# Designing an antibody Fv against a helical, acid-rimmed face of a DUF6572 protein

How does a binder cover a surface that is greasy in the middle and acidic at its edges? That was the problem posed by this target, a DUF6572 domain-containing protein from Gammaproteobacteria. Nobody had measured how tightly any of these antibodies binds: the structures and the outcomes alike were computed predictions.

Target sequence: MSIEQIEVIDAIGIDKETNEVVLTISDHLPWDDEHMFLLQDKLNTYLEFIESEQLNDVYPEALNRSVRINITCAYELSEFAFEFVQNVKNLGVNLTYDVLKS

The site was mostly helical. Phe37, Leu43, Leu47, Phe80, Phe84, Val88 and Leu91 offered hydrophobic surface, while Asp33, Glu51, Glu79 and Glu83 brought negative charge. Asn44, Asn87 and Asn90 added polar groups, and Gly92 and Val93 lay in a loop. A binder therefore had to bury greasy side chains without leaving polar groups unsatisfied.

The starting binder was an antibody Fv, a VH paired with a VL, numbered here sequentially along each chain.

Starting design, VH and VL: VH: DVQLQESGPGLVKPSQSLSLTCSVTGYSITGVYPWSWIRQFPGNKLEWMGYINSSGSTNFNPSLKSRFSITRDTSKNQFFLKLNSVTTEDTATYYCTRLRLFPIANDFWGQGTSVTVSS VL: DIQLTQTTSSLSASLGDRVTISCRASQDIYGYLNWYQQKPDGTVKLLIYYASRLESGVPSRFTASGSGRDYSLAISNLEQEDIATYFCQQYYRGPITFGGGTKLEIK

Co-folded model of the target and the binder:
Amino acid sequence: MSIEQIEVIDAIGIDKETNEVVLTISDHLPWDDEHMFLLQDKLNTYLEFIESEQLNDVYPEALNRSVRINITCAYELSEFAFEFVQNVKNLGVNLTYDVLKS
Amino acid sequence: DVQLQESGPGLVKPSQSLSLTCSVTGYSITGVYPWSWIRQFPGNKLEWMGYINSSGSTNFNPSLKSRFSITRDTSKNQFFLKLNSVTTEDTATYYCTRLRLFPIANDFWGQGTSVTVSS
Amino acid sequence: DIQLTQTTSSLSASLGDRVTISCRASQDIYGYLNWYQQKPDGTVKLLIYYASRLESGVPSRFTASGSGRDYSLAISNLEQEDIATYFCQQYYRGPITFGGGTKLEIK
Repeated sequence: MSIEQIEVIDAIGIDKETNEVVLTISDHLPWDDEHMFLLQDKLNTYLEFIESEQLNDVYPEALNRSVRINITCAYELSEFAFEFVQNVKNLGVNLTYDVLKS
Repeated sequence: DVQLQESGPGLVKPSQSLSLTCSVTGYSITGVYPWSWIRQFPGNKLEWMGYINSSGSTNFNPSLKSRFSITRDTSKNQFFLKLNSVTTEDTATYYCTRLRLFPIANDFWGQGTSVTVSS
Repeated sequence: DIQLTQTTSSLSASLGDRVTISCRASQDIYGYLNWYQQKPDGTVKLLIYYASRLESGVPSRFTASGSGRDYSLAISNLEQEDIATYFCQQYYRGPITFGGGTKLEIK
């Protein structure tokens, strides 16, 4: 499962240190305009999943936990991708990313 | 359906504070989306003023930061604008809006309320 | 700040015509652009989001395209209800900014 499957939640888990439910986007793409379009569509799917109560139905352990979206990236973020992530955080979305070691 | 409606005085004297209320129905203001104020000056120029997000944190246009605040009353499903030390340059139509996140867009707007700053 | 320029401030056309409204950004905005319609009574609605995506309930005679710095809105088969002012908006980099608007009138 990856960012290219827009309608799919790639992974769900618990962060044992923060006690958060983490919804992970698997992002294997280099940063360009097409990737940013895909990322926004993918995030919309994740937000709708959180809003619609589907998360609690599919993953009952999420009940009473804060939710975080994490992007697991194959490539270091470009300046415009980093700016996007910071803007989304400012809008109140609990969003993080990490970059896989090669 | 989500609906927004602005209310408040239509006339404010220079140097006073402008206070407006946005009443929201059809969606909780504590949901995931931010809530924003936008104003339109005579001559049609639109200015984004700022938003309050689902956690209650705010972000403002730097041009207004020292004079402007947004607060909310979640029990009434309302959010508020306060603009201090107004001048005639603050004469505008004020809109409250919801900000959808992905993609980011103002998907619901109030009807707008006209505010004149005059002696 | 990112400036958006709508070089045509007023546009006059006939019923049934096709018109195109342009919006140019002061830098690349990577498709982070929306279009709004403001009716004469002051009501505003979202038409297009994400440069080219049609908002639910908006007639298919509205289309939009663009990339980089250059964006456009097209309206086909103009109807009386299309009398409005049309604004572009960027959300790539704060503060959020708007174009100056294009007022459409029907002859």

Each step below made one or two substitutions in the template, meaning the best design so far. A variant replaced the template only if it was predicted to bind better.

## Step 1: VH glycine 31 to asparagine, VH isoleucine 104 to valine

VH glycine 31 to asparagine plus VH isoleucine 104 to valine vs. the template: far weaker, by prediction. The template was kept. Gly31, in CDR-H1, had only grazed the target's Glu51, whereas Ile104, in CDR-H3, had rested against Leu91. The variant was not placed convincingly on the target, so its contacts could not be read, and the two substitutions could not be separated.

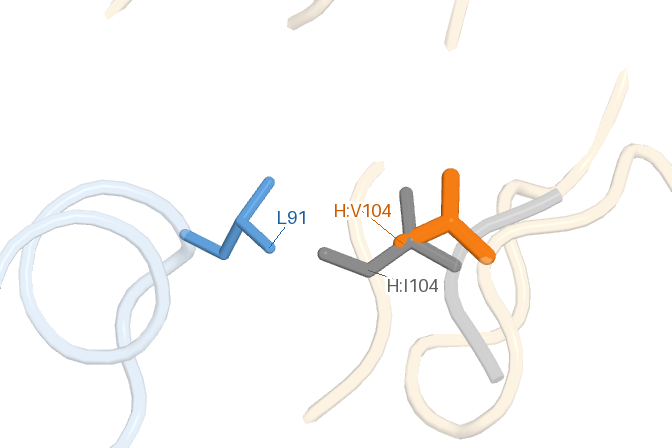
VH isoleucine 104 to valine near target Leu91, with the old side chain in gray, the new one in orange and the target's residues in blue. Here and below, any dashes link polar atoms that lie close in one sampled model; a bond that most other predictions lack is treated as absent in the text.

## Step 2: VH phenylalanine 102 to leucine

I'd call VH phenylalanine 102 to leucine a heavy loser for binding the target, as modelled. The template stood. Phe102, in CDR-H3, had been buried among the target's Leu43, Asn44, Leu47, Phe84 and Val88. Leucine is also hydrophobic, but it is smaller and has no aromatic ring, so it probably filled this pocket poorly. No reliable placement emerged to show what replaced the lost contacts.

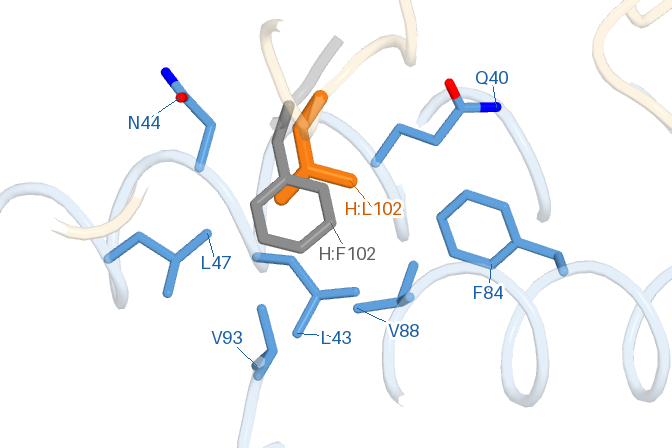
VH phenylalanine 102 to leucine, with target residues Gln40, Leu43, Asn44, Leu47, Phe84, Val88 and Val93.

## Step 3: VH asparagine 53 to glycine

For binding to the target, VH asparagine 53 to glycine was predicted to be severely harmful, and the template did not change. In CDR-H2, the Asn53 side chain had hydrogen-bonded to the backbone of the target's Asn90 and touched Leu91 and Gly92. Glycine has no side chain with which to do either, which likely explains much of the loss, although the variant's own pose was too uncertain to inspect.

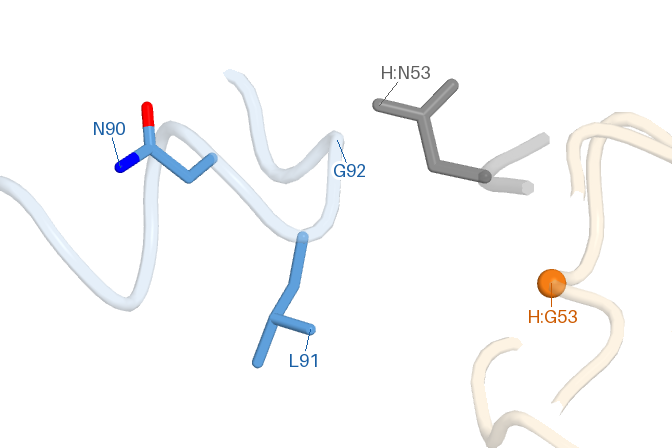
VH asparagine 53 to glycine, with target residues Asn90, Leu91 and Gly92.

## Step 4: VH glycine 31 to tyrosine, VL tyrosine 92 to phenylalanine

The sequence containing VH glycine 31 to tyrosine and VL tyrosine 92 to phenylalanine was predicted to bind the target with about unchanged tightness, so the template stayed. The new Tyr31 lay against the target's Glu51. In CDR-L3, Phe92 kept the contact with Phe80, but the backbone hydrogen bond to Asn87 disappeared, as did VL Arg93's packing against Glu83. Gains and losses may have offset each other; the pair does not reveal either substitution's own effect.

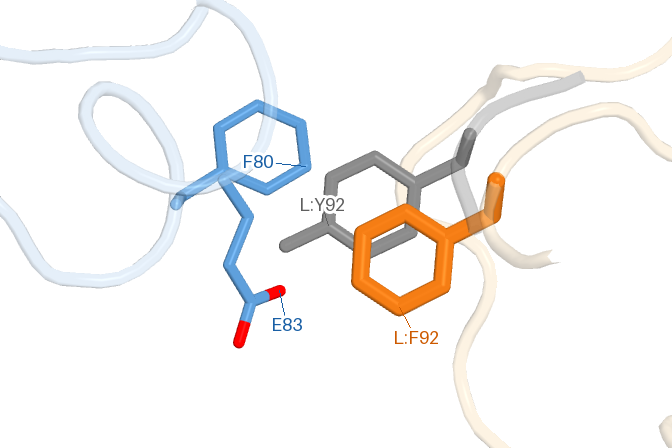
VL tyrosine 92 to phenylalanine, with target residues Phe80 and Glu83.

## Step 5: VH phenylalanine 102 to lysine

VH phenylalanine 102 to lysine vs. the template: far weaker, in the computed ranking. The template was retained. This was the same CDR-H3 position as in Step 2, where phenylalanine sat among mostly hydrophobic target residues. Lysine carries a positive charge, which is costly to bury in such surroundings, a plausible reason for the drop. Once more, no trustworthy pose was available to confirm it.

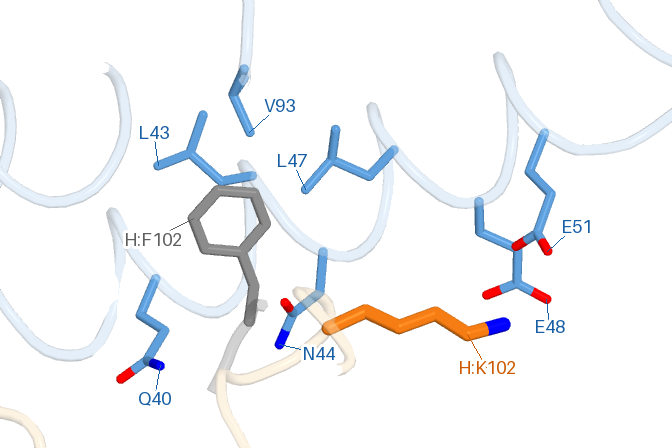
VH phenylalanine 102 to lysine, with target residues Gln40, Leu43, Asn44, Leu47, Glu48, Glu51 and Val93.

## Step 6: VH alanine 105 to glycine, VL isoleucine 96 to tryptophan

I'd call VH alanine 105 to glycine with VL isoleucine 96 to tryptophan a winner for binding the target, by prediction, and the pair became the new template. Neither original residue, one in CDR-H3 and the other in CDR-L3, had held a steady contact with the target. Gly105 still had none, but Trp96 now lay against Leu91. Its large hydrophobic surface may have helped, though the glycine's share is unknown.

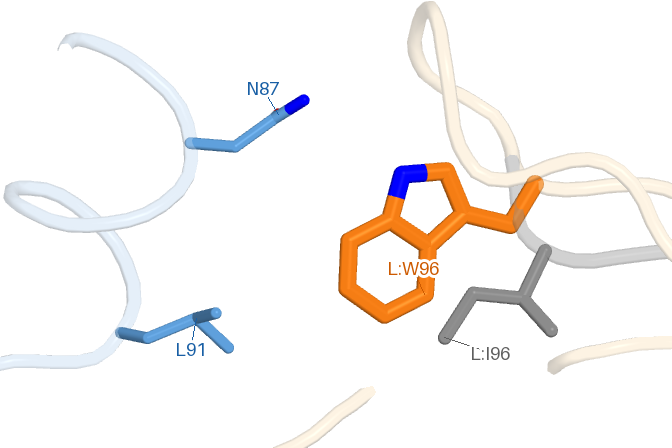
VL isoleucine 96 to tryptophan, with target residues Asn87 and Leu91.

## Step 7: VH tyrosine 33 to tryptophan, VH tyrosine 51 to tryptophan

For binding to the target, VH tyrosine 33 to tryptophan and VH tyrosine 51 to tryptophan were together predicted to be harmful. The Step 6 design remained the template. In CDR-H1, Trp33 only grazed Asn44 and Leu47. In CDR-H2, Trp51 still covered Asn90 and Leu91 but lost the tyrosine side chain's hydrogen bond to the backbone of Asn90. The bonds from Tyr27 to Glu51 and from Asn53 to Asn90 vanished too. Lost polar contacts probably outweighed new ones made by Phe102 and VL Tyr92.

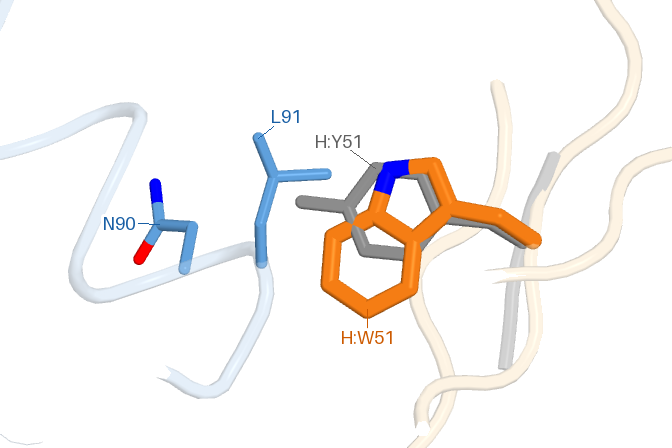
VH tyrosine 51 to tryptophan, with target residues Asn90 and Leu91.

## Step 8: VH proline 34 to isoleucine

The sequence containing VH proline 34 to isoleucine was predicted to bind the target more loosely, and it was not carried forward. Both side chains, in CDR-H1, rested on the target's Leu91, so hydrophobic contact at this position survived. The differences lay in CDR-H2: Tyr51 left Asn90, and Asn53 exchanged its hydrogen bond to the backbone of Asn90 for one to the backbone of Leu91. That disturbance may account for the loss.

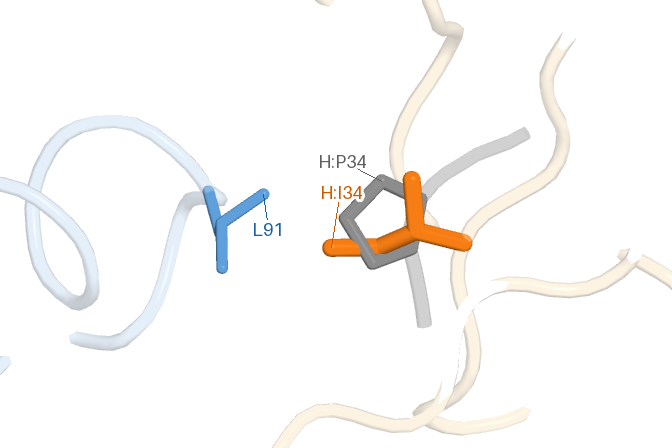
VH proline 34 to isoleucine, with target residue Leu91.

## Step 9: VH leucine 101 to valine, VL glycine 31 to asparagine

VH leucine 101 to valine plus VL glycine 31 to asparagine vs. the template: stronger, by prediction, and so the new template. In CDR-H3, Val101 kept Leu91 but gave up Leu47, which VH Val32 now covered. In CDR-L1, Asn31 formed a hydrogen bond to Asp33, where glycine had made no steady contact. That polar partner for an acidic residue may have contributed, but the substitutions came together. VL Trp96 no longer touched Leu91.

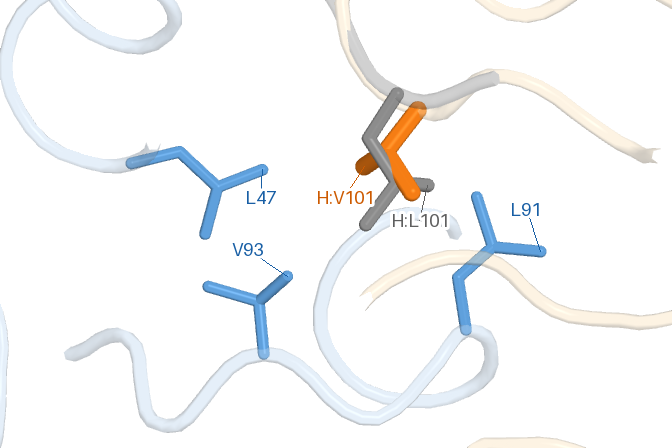
VH leucine 101 to valine, with target residues Leu47, Leu91 and Val93.

## Step 10: VH proline 34 to methionine, VL tyrosine 92 to isoleucine

I'd call VH proline 34 to methionine with VL tyrosine 92 to isoleucine a heavy loser for binding the target, as computed. The template held. Pro34 had rested on Leu91, while Tyr92 had covered Phe80 and Glu83 and made a backbone hydrogen bond to Asn87. Isoleucine lacks the aromatic ring that tyrosine had set against Phe80, a possible cause, but the variant had no dependable pose and the pair cannot be untangled.

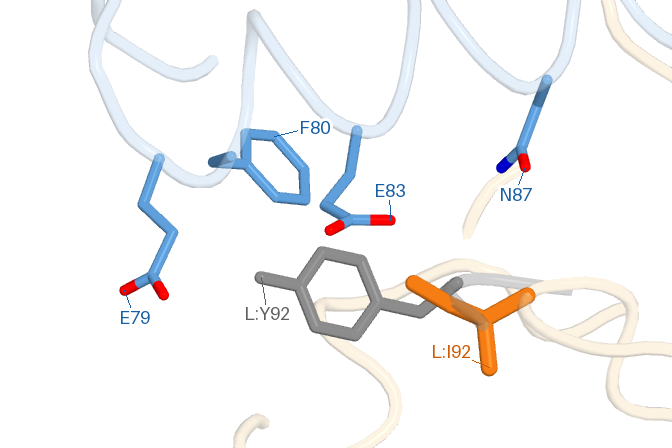
VL tyrosine 92 to isoleucine, with target residues Glu79, Phe80, Glu83 and Asn87.

## Step 11: VL tyrosine 32 to leucine, VL tyrosine 91 to isoleucine

For binding to the target, VL tyrosine 32 to leucine and VL tyrosine 91 to isoleucine were together predicted to be harmful, leaving the template in place. Tyr32, in CDR-L1, had covered Phe80 and Phe84 and used its side chain to hydrogen-bond to the backbone of Phe80. Leu32 merely grazed Gln40, and losing that aromatic coverage likely hurt. Position 91, in CDR-L3, kept its backbone hydrogen bond to Asn87, while Asn31 lost its bond to Asp33.

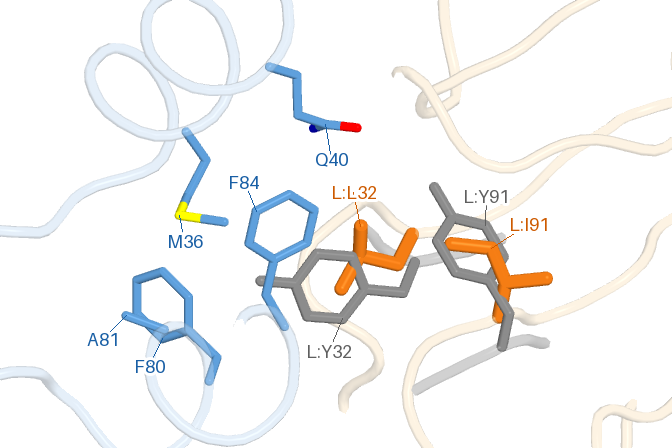
VL tyrosine 32 to leucine and VL tyrosine 91 to isoleucine, with target residues Met36, Gln40, Phe80, Ala81 and Phe84.

## Step 12: VH valine 32 to alanine

The sequence containing VH valine 32 to alanine was predicted to bind the target with about unchanged tightness, so the template continued. In CDR-H1, the smaller alanine still touched Leu47 and Glu51, and a backbone hydrogen bond to Glu51 appeared. The retained contacts fit the flat result: this position seemed not to need valine's extra bulk.

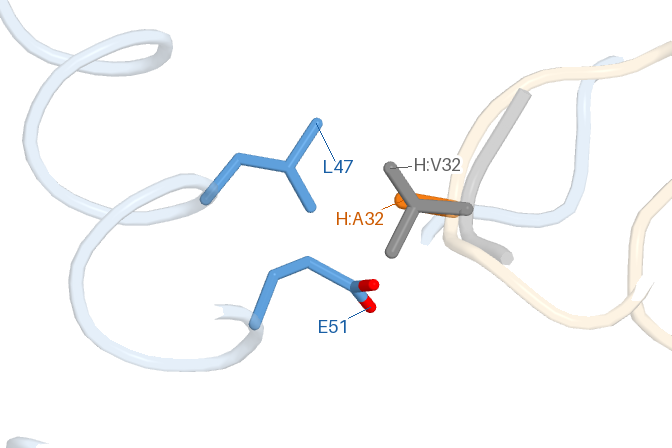
VH valine 32 to alanine, with target residues Leu47 and Glu51.

## Step 13: VH tyrosine 33 to valine, VL arginine 93 to histidine

VH tyrosine 33 to valine plus VL arginine 93 to histidine vs. the template: about equivalent, by prediction. The template was unchanged. Tyr33 had only brushed Asn44 and Leu47, and Val33 made no steady contact. In CDR-L3, Arg93 had formed salt bridges with Glu79 and Glu83; His93 kept only a hydrogen bond to Glu83. VH Tyr27 also lost its bond to Glu51. The contacts alone would have suggested a loss, so they do not explain the tie.

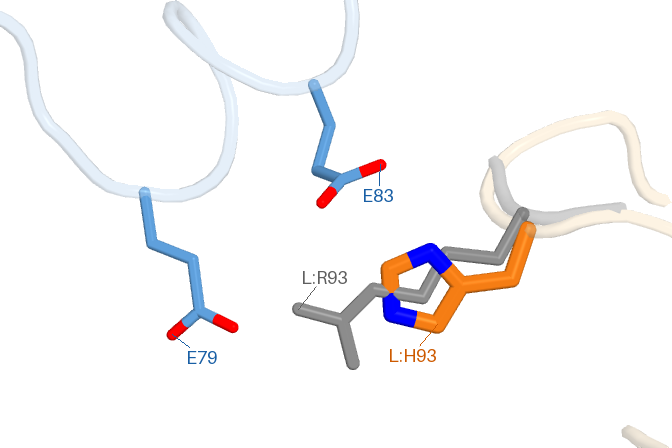
VL arginine 93 to histidine, with target residues Glu79 and Glu83.

## Step 14: VH proline 34 to glycine, VH tyrosine 51 to histidine

I'd call VH proline 34 to glycine with VH tyrosine 51 to histidine a heavy loser for binding the target, by prediction, and the template survived. Gly34 lost the contact with Leu91. His51 kept Leu91 but not Asn90, and VH Phe102 came away from Val93. Reduced hydrophobic coverage around Leu91 is a reasonable explanation, with the blame shared between two substitutions.

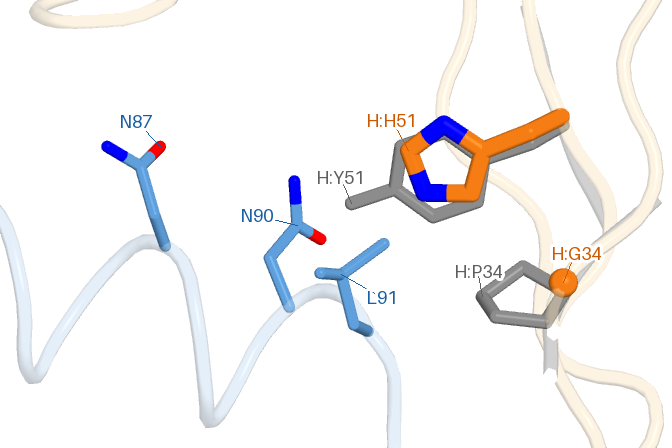
VH tyrosine 51 to histidine and VH proline 34 to glycine, with target residues Asn87, Asn90 and Leu91.

## Step 15: VH tyrosine 27 to arginine

For binding to the target, VH tyrosine 27 to arginine was predicted to be severely harmful. The template was kept. In CDR-H1, Tyr27 had hydrogen-bonded to Glu51. Arg27 lay against the same glutamate without that bond, although opposite charges should attract. Elsewhere, VH Leu99 left Leu91 and VL Tyr92 left Phe80, while Ser54 and Val101 gained contacts. These changes do not fully explain so large a drop.

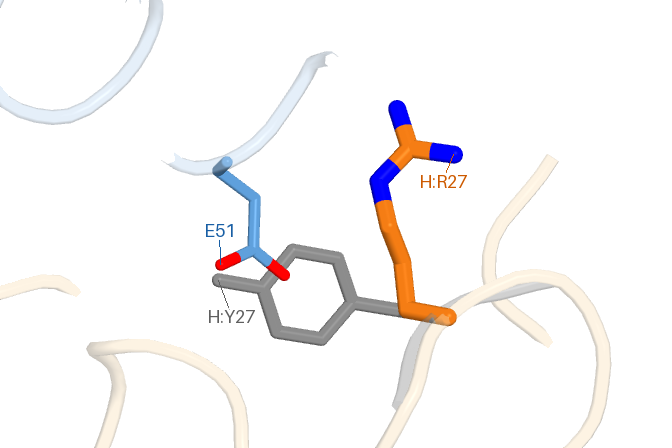
VH tyrosine 27 to arginine, with the old binder laid onto the new pose and target residue Glu51.

## Step 16: VH tyrosine 51 to threonine, VL tyrosine 32 to valine

The sequence containing VH tyrosine 51 to threonine and VL tyrosine 32 to valine was predicted to bind the target more loosely, so the template remained. Thr51 only skimmed Leu91, and Val32 touched Phe80 but no longer Phe84. Both replacements were smaller and lacked an aromatic ring, which probably cost coverage. VH Asn53 also lost its hydrogen bond to the backbone of Asn90.

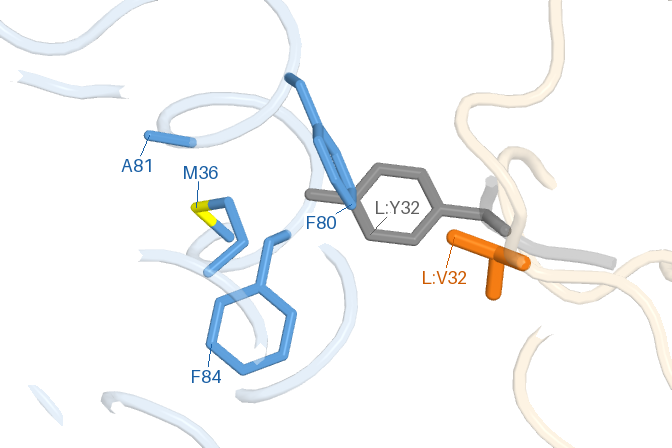
VL tyrosine 32 to valine, with target residues Met36, Phe80, Ala81 and Phe84.

## Step 17: VL tyrosine 32 to phenylalanine

VL tyrosine 32 to phenylalanine vs. the template: stronger, by prediction, and it was adopted. Phe32 gave up the side chain's hydrogen bond to the backbone of Phe80, yet it kept Phe80 and Phe84 and added Met36. An aromatic ring without a polar hydroxyl probably suited this greasy patch better.

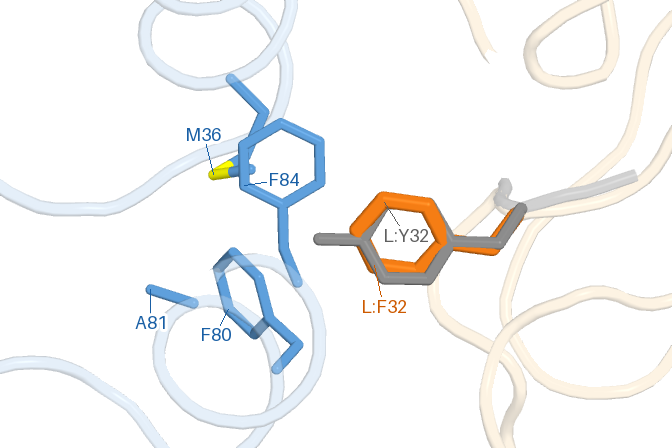
VL tyrosine 32 to phenylalanine, with target residues Met36, Phe80, Ala81 and Phe84.

## The best design

The Step 17 design was the overall best, predicted to bind far better than the starting Fv. It combined VH valine 101 and glycine 105 with VL asparagine 31, phenylalanine 32 and tryptophan 96.

Final design, VH and VL: VH: DVQLQESGPGLVKPSQSLSLTCSVTGYSITGVYPWSWIRQFPGNKLEWMGYINSSGSTNFNPSLKSRFSITRDTSKNQFFLKLNSVTTEDTATYYCTRLRVFPIGNDFWGQGTSVTVSS VL: DIQLTQTTSSLSASLGDRVTISCRASQDIYNFLNWYQQKPDGTVKLLIYYASRLESGVPSRFTASGSGRDYSLAISNLEQEDIATYFCQQYYRGPWTFGGGTKLEIK

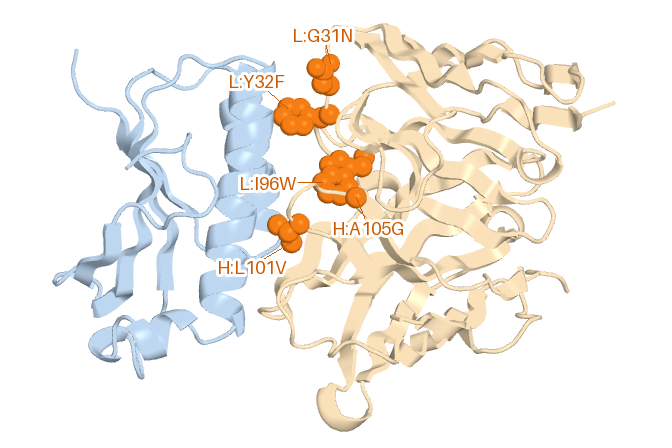
The whole final complex, with the target in pale blue, the binder in pale orange and the side chains that differ from the start as orange spheres.

## What this target wants from a binder

The predictions favored a large aromatic side chain at the center: VH Phe102, set among Leu43, Leu47, Phe84 and Val88. Neither leucine nor lysine could stand in for it. VL position 32 also favored an aromatic, with phenylalanine ahead of tyrosine; leucine and valine fared worse, though each was tried alongside another change.

Around Leu91 and Asn90, the predictions favored keeping VH Pro34, Tyr51 and Asn53. Isoleucine alone weakened position 34, and glycine alone was very costly at position 53. Every replacement of Tyr51 accompanied a loss, but always in company.

At the acidic edge, VH Tyr27 was favored opposite Glu51, and arginine there was a warning that opposite charge alone does not secure a gain. VL Asn31 offered Asp33 a polar partner, in a pair that improved the prediction. VL Arg93 met Glu79 and Glu83, yet histidine was tolerated in a paired test. VH position 32 accepted alanine.

What to avoid, then, was shrinking the central aromatics, burying charge among greasy residues, and removing the side chain that reached Asn90's backbone.